The target is a sigma factor-like helix-turn-helix DNA-binding protein from Desulfitobacteriaceae.

Target sequence: MLSKDKVIEAMPKCLNEKEKEILSERWGLNNGIPKRIEELKEIYGITIEQLRNIERKIILYMKET

Starting minibinder sequence: NNVIPLKIVKMKKTRLSKKTLRYVVEIKVPPVSKAQFTEAWMLATLKARIAVLDKDPNIELKDWEAEGSREKGVIYVDIIAKILKENQ

Structure prediction before any mutation:
């Protein structure tokens, strides 16, 4: 069953600390407020492709488990 | 209360080009608070993408966006995928 708790549990198992931080901000896991993609680009210096790569990692991990 | 029951009610697949597919996944969301709808949004985008990969394993997800209405109890997840190269 897909849940917020399972997403949080999965993050350290397939993402490094920086990727986990970026995705936590994107999904509002720290304070309930998701950051916009443009804001993440400014804060972390990432491209949208890099963000999609991070998301792909956790999707594939959660699909397998 | 650690689970929001999300249900995929429709998945529409459209071929955009020789190697590019589009999926639109409609997800029903129960009545929830605004904070819970933000959580549902995140989970719906994950659920939709996992379901697409389960249905079509020979693809790579390239991009996705979600639009939702808490009042209508629905989230639409729009997914662009690339067909993986078939080896001859």
């Amino acid at each position: 069953m897909l849940s917020k708790d399972k997403v949080i549990e999965a993050m350290p198992k397939c993402l490094n600390e920086k990727e986990k931080e970026i995705l936590s901000e994107r999904w509002g896991l720290n304070n309930g407020i998701p950051k916009r993609i443009e804001e993440l680009k400014e804060i972390y210096g990432i491209t949208i492709e890099q963000l999609r790569n991070i998301e792909r990692k956790i999707i594939l991990y959660m699909k397998e488990t | 209360n650690n689970v929001i029951p999300l249900k995929i009610v429709k998945m529409k697949k459209t071929r955009l080009s020789k190697k590019t597919l589009r999926y639109v996944v409609e997800i029903k969301v129960p009545p929830v608070s605004k904070a819970q709808f933000t959580e549902a949004w995140m989970l719906a985008t994950l659920k939709a993408r996992i379901a697409v990969l389960d249905k079509d394993p020979n693809i790579e997800l390239k991009d996705w966006e979600a639009e939702g209405s808490r009042e209508k109890g629905v989230i639409y997840v729009d997914i662009i995928a690339k067909i993986l190269k078939e080896n001859q």

Every structure here is a prediction, and every binding outcome is inferred from those structures rather than measured.

Q: Binder T38, in helix 1, rests against P34 in a target loop. What does the replacement T38V do?

A: It brings a predicted gain, and this becomes the working design. V38 keeps the contact with target P34, while binder E65 loses its salt bridge to target R52. Valine has a methyl where threonine has a hydroxyl, which probably suits the nonpolar proline ring.

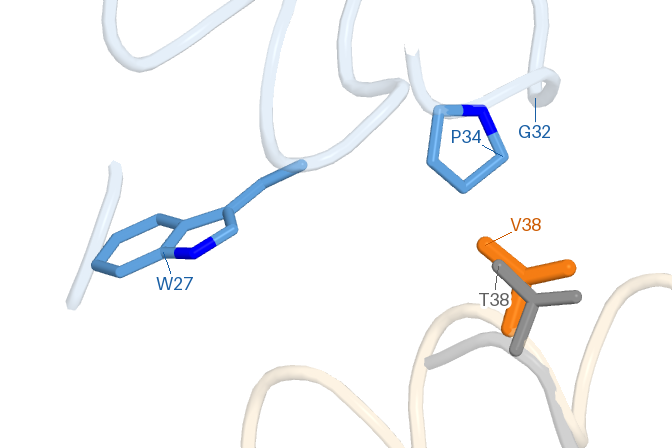
T38V near target W27, G32 and P34, with the old side chain gray, the new one orange and target residues blue. Dashes in these pictures mark polar contacts in a single prediction; a bond that most other predictions lack is treated as absent in the text.

Q: Binder D63, on strand 3, forms a salt bridge with target R52. How does D63E fare?

A: The predicted loss is large, so D63 stays. Glutamate still pairs with target R52 but comes close to the negative target E49. Binder K62 also nears the positive target R56, and binder M42 leaves target L29. Repulsion between like charges may outweigh the preserved bridge.

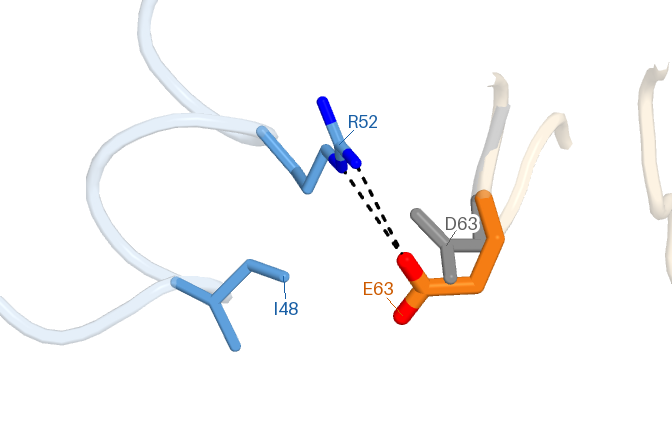
D63E beside target I48 and R52.

Q: In binder helix 1, L46 touches target V7, W27 and I59, and binder D54 forms a salt bridge with target K63. What follows from L46T with D54N?

A: The pair is expected to help, and both are carried forward. T46 meets target L2 and I59, and N54 lies against target K63 without the bridge. Binder I50 gains target M62, while binder M42 loses target L29. The helix may settle differently, but neither replacement can be credited alone.

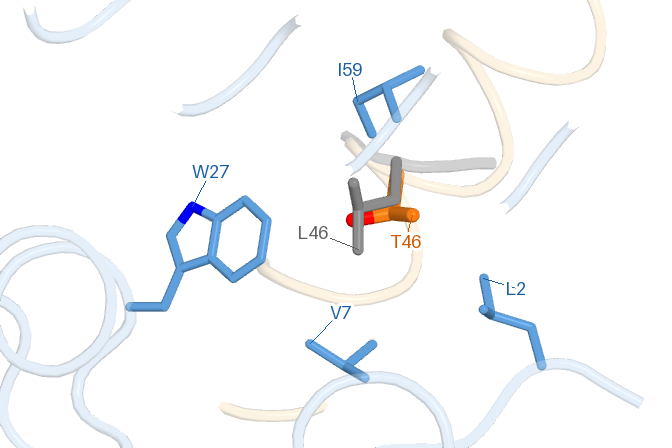
L46T among target L2, V7, W27 and I59.

Q: Binder N1, in the opening loop, has no lasting contact with the target. Does N1S matter?

A: Predicted binding is essentially unchanged, and N1 remains. Serine finds no steady partner either, presumably because this end lies outside the interface.

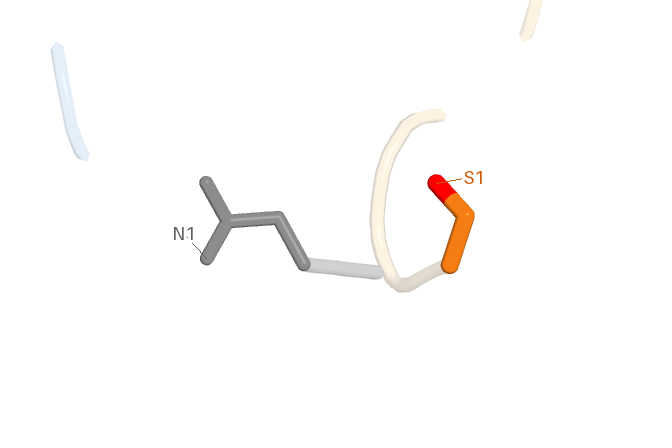
N1S, with the old binder laid onto the new pose and no target residue near enough to draw.

Q: Binder L53, in helix 1, leans on target K63. What happens when L53E is combined with N1H at the binder's free end?

A: This design is expected to hurt binding badly and is dropped. It cannot be placed reliably on the target, so its contacts are unknown. Losing leucine's nonpolar contact is a plausible cause, even though glutamate could in principle pair with lysine, but a role for N1H cannot be excluded.

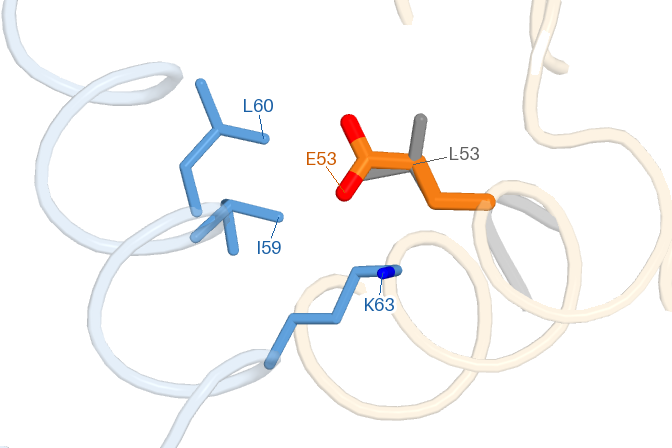
L53E laid onto the earlier design's pose, near target I59, L60 and K63.

Q: Binder R49, in helix 1, makes a salt bridge with target E55 and touches target I59. What comes of R49N?

A: A predicted gain puts N49 into the working design. It keeps target I59 but gives up the bridge. Binder W64 picks up contact with target I59 as binder T46 loses it, and W64 drops its hydrogen bond to target E55. A shorter side chain may give the tryptophan room to settle.

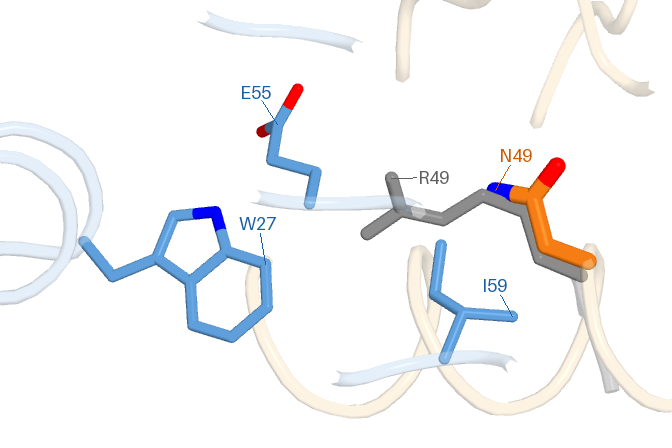
R49N with target W27, E55 and I59.

Q: Binder E86 sits in the tail loop and makes no regular target contact. What is the effect of E86P?

A: The prediction stays level, so E86 is retained. Proline also stays clear of the target, and its restricted backbone probably matters little out here.

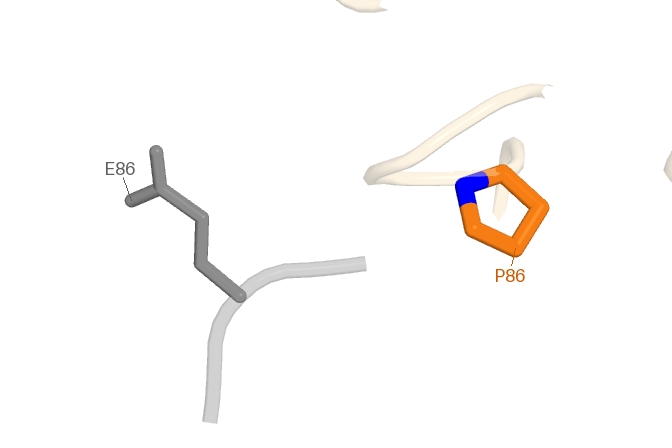
E86P, with the old binder laid onto the new pose and no target residue within drawing range.

Q: Binder E60, on strand 3, only grazes target R56. How does E60Q compare?

A: No real change is predicted, and E60 stays. Glutamine brushes target R56 just as lightly, suggesting that the negative charge contributes little.

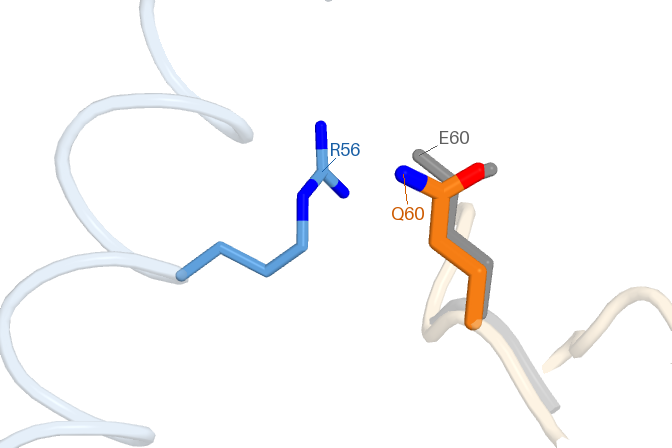
E60Q next to target R56.

Q: Along helix 1, binder V38 touches target P34, and binder I50 touches target M62 and K63. What do V38F and I50L do together?

A: They produce a large predicted loss, and neither is kept. F38 still meets target P34, L50 adds target I59, and binder K62 gains a backbone hydrogen bond to target R56. However, binder W41 loses its contacts with target W27 and P34. The bulky phenylalanine may displace W41, though the two replacements are not tested apart.

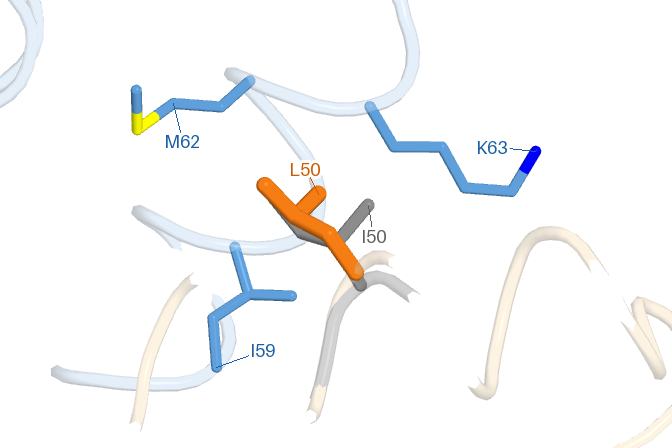
I50L against target I59, M62 and K63.

Q: Binder V3, in the opening loop, lies against target M1. What about V3E?

A: The design comes out about even in predicted binding, and V3 remains. Glutamate also touches target M1, so this peripheral contact seems to tolerate a charge.

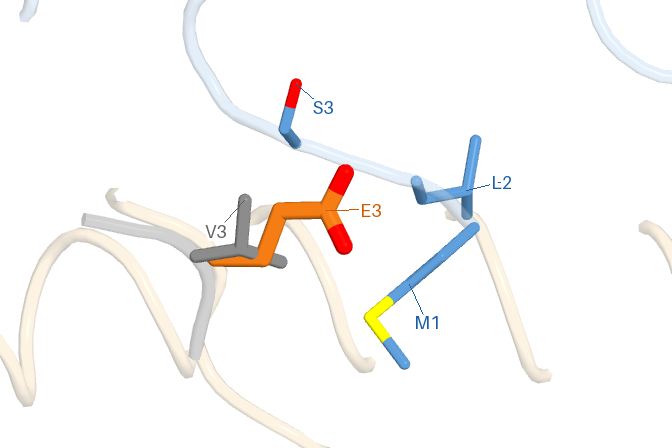
V3E near target M1, L2 and S3.

Q: Binder V3 touches target M1, and binder D63 on strand 3 pairs with target R52. How does a design with V3F and D63K do?

A: Both are discarded after a large predicted loss. F3 has no stable target contact and K63 hardly meets target R52, although binder W64 regains its hydrogen bond to target E55. Trading a salt bridge for a positive charge beside arginine is a likely cause, and the lost loop contact may add to it.

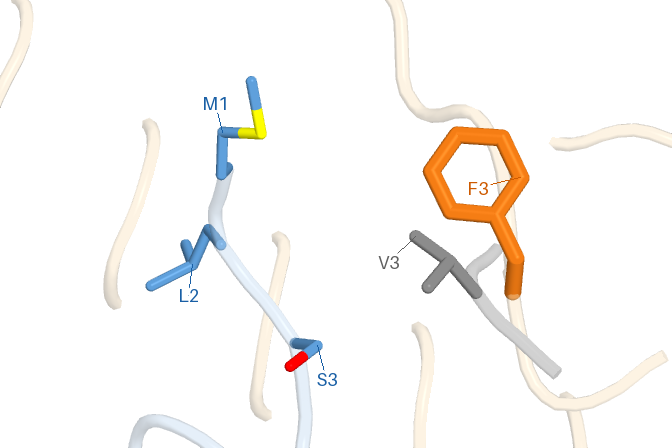
V3F near target M1, L2 and S3.

Q: Binder T46 in helix 1 touches target L2, and binder L61 on strand 3 makes a backbone hydrogen bond to target R56. What results from T46W with L61R?

A: They are expected to hurt severely, so the working design stands. No dependable binding arrangement emerges. Tryptophan may be too large for its site, and arginine may repel target R56, but there are no contacts to confirm either idea.

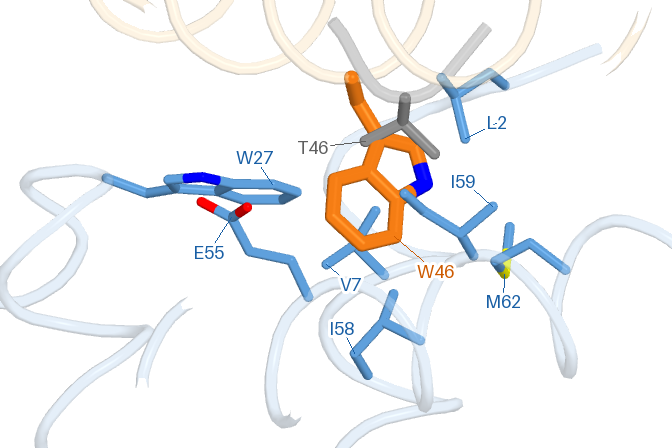
T46W with target residues including L2, V7, W27 and I59.

Q: In helix 1, binder M42 nestles against target K4, V7 and W27, while binder K47 skims target L2. Where do M42G and K47Y lead?

A: To a large predicted loss, and both are set aside. G42 scarcely reaches target W27, and Y47 only skims target L2. Binder W41 loses target R26, W27 and P34, and new hydrogen bonds from binder K62 and W64 do not compensate. Glycine probably leaves a gap and loosens the helix, though its effect is not separated from that of K47Y.

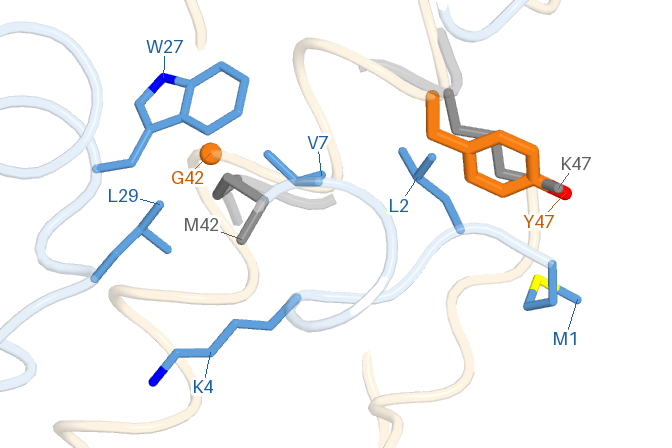
M42G and K47Y with target M1, L2, K4, V7, W27 and L29.

Q: Binder W64, on strand 3, lies across target R52, E55 and I59 and makes a backbone hydrogen bond to that arginine. What does W64E do?

A: It is expected to hurt greatly, so W64 stays. The binder's position on the target becomes uncertain. Glutamate likely cannot stand in for the broad aromatic surface, and it may also repel target E55.

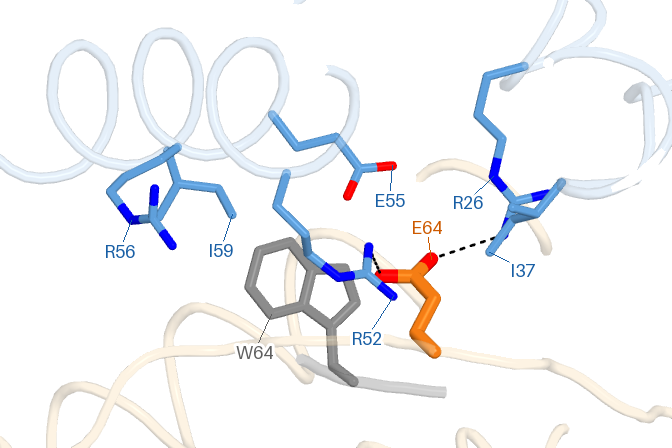
W64E with target residues including R52, E55, R56 and I59.

Q: Binder T46, in helix 1, contacts target L2. What happens when T46L restores the starting residue?

A: Leucine gives a predicted gain and rejoins the working design. It reaches target W27 and I59, and binder M42 recovers target L29. It probably fills this nonpolar patch better than threonine. The earlier gain from L46T with D54N may therefore have come from D54N, although R49N has since changed the surroundings.

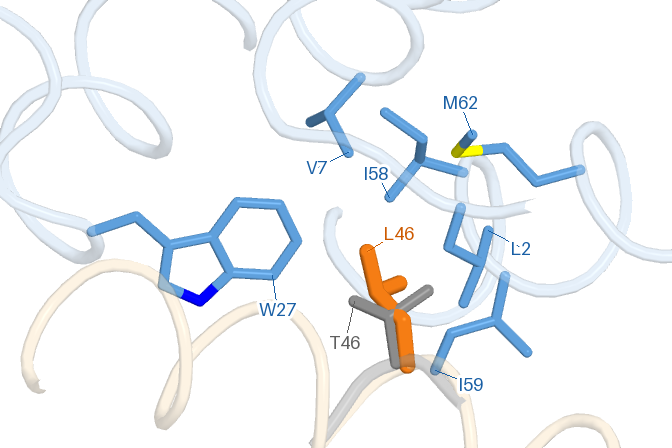
T46L among target L2, V7, W27, I58, I59 and M62.

Q: Binder N54 in helix 1 now only brushes target K63, and binder L61 on strand 3 keeps its backbone hydrogen bond to target R56. How do N54L and L61Y fare?

A: The pair shows a large predicted loss and is not adopted. L54 rests on target K63, while Y61 keeps the backbone bond and adds contact with target R56 and I59. These contacts do not explain the loss, and either replacement could be responsible.

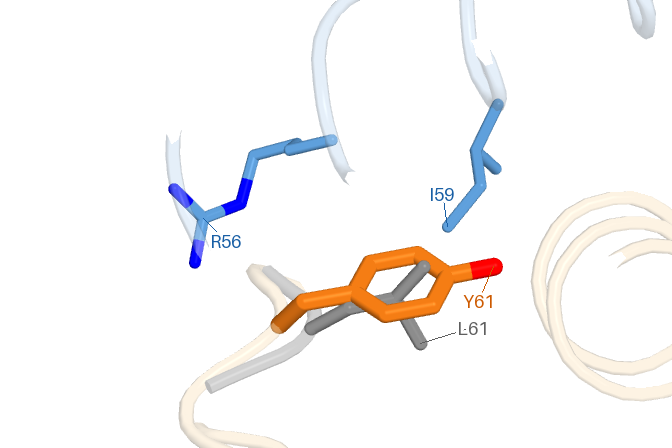
L61Y beside target R56 and I59.

The best design overall carries T38V, R49N and D54N, with leucine back at position 46. It shows a large predicted gain over the start, and its interface is modelled with confidence.

Final sequence: NNVIPLKIVKMKKTRLSKKTLRYVVEIKVPPVSKAQFVEAWMLATLKANIAVLNKDPNIELKDWEAEGSREKGVIYVDIIAKILKENQ

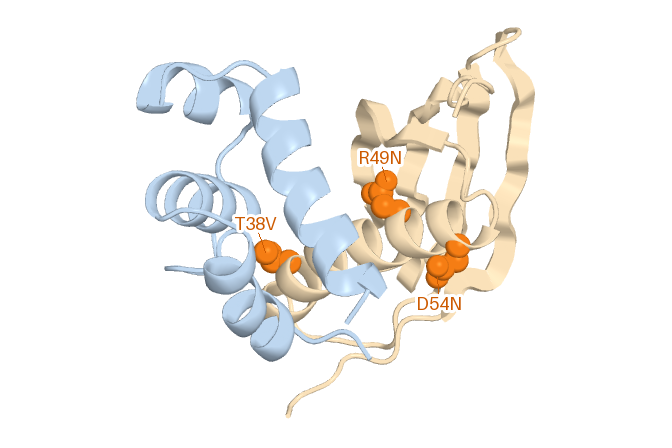
The final complex, with the target pale blue, the binder pale orange and side chains that differ from the start as orange spheres.

For this target, the predictions favor a largely nonpolar face on binder helix 1. A compact valine at binder position 38 suits target P34. Binder W41, M42 and L46 gather around target W27, with L46 also reaching target I59. Further along, binder I50 meets target L2, M62 and K63, and binder L53 rests on the same lysine. The favored design has neutral asparagine at binder positions 49 and 54 in place of salt bridges, though only the replacement at 49 is tested alone.

On binder strand 3, the predictions favor a large aromatic at 64 lying over target R52, E55 and I59, and the short acid D63 paired with target R52. Binder L61 supplies a backbone hydrogen bond to target R56, and both designs that replace it fare poorly. Binder positions 1, 60 and 86 each tolerate the single replacement tried, and position 3 accepts glutamate.

The predictions argue most directly against glutamate at binder position 63 or 64. With less certainty, because the replacements come in pairs, they also discourage bulky aromatics at 38, 46 and 61, glycine at 42, an acid at 53, and positive charge at 61 or 63.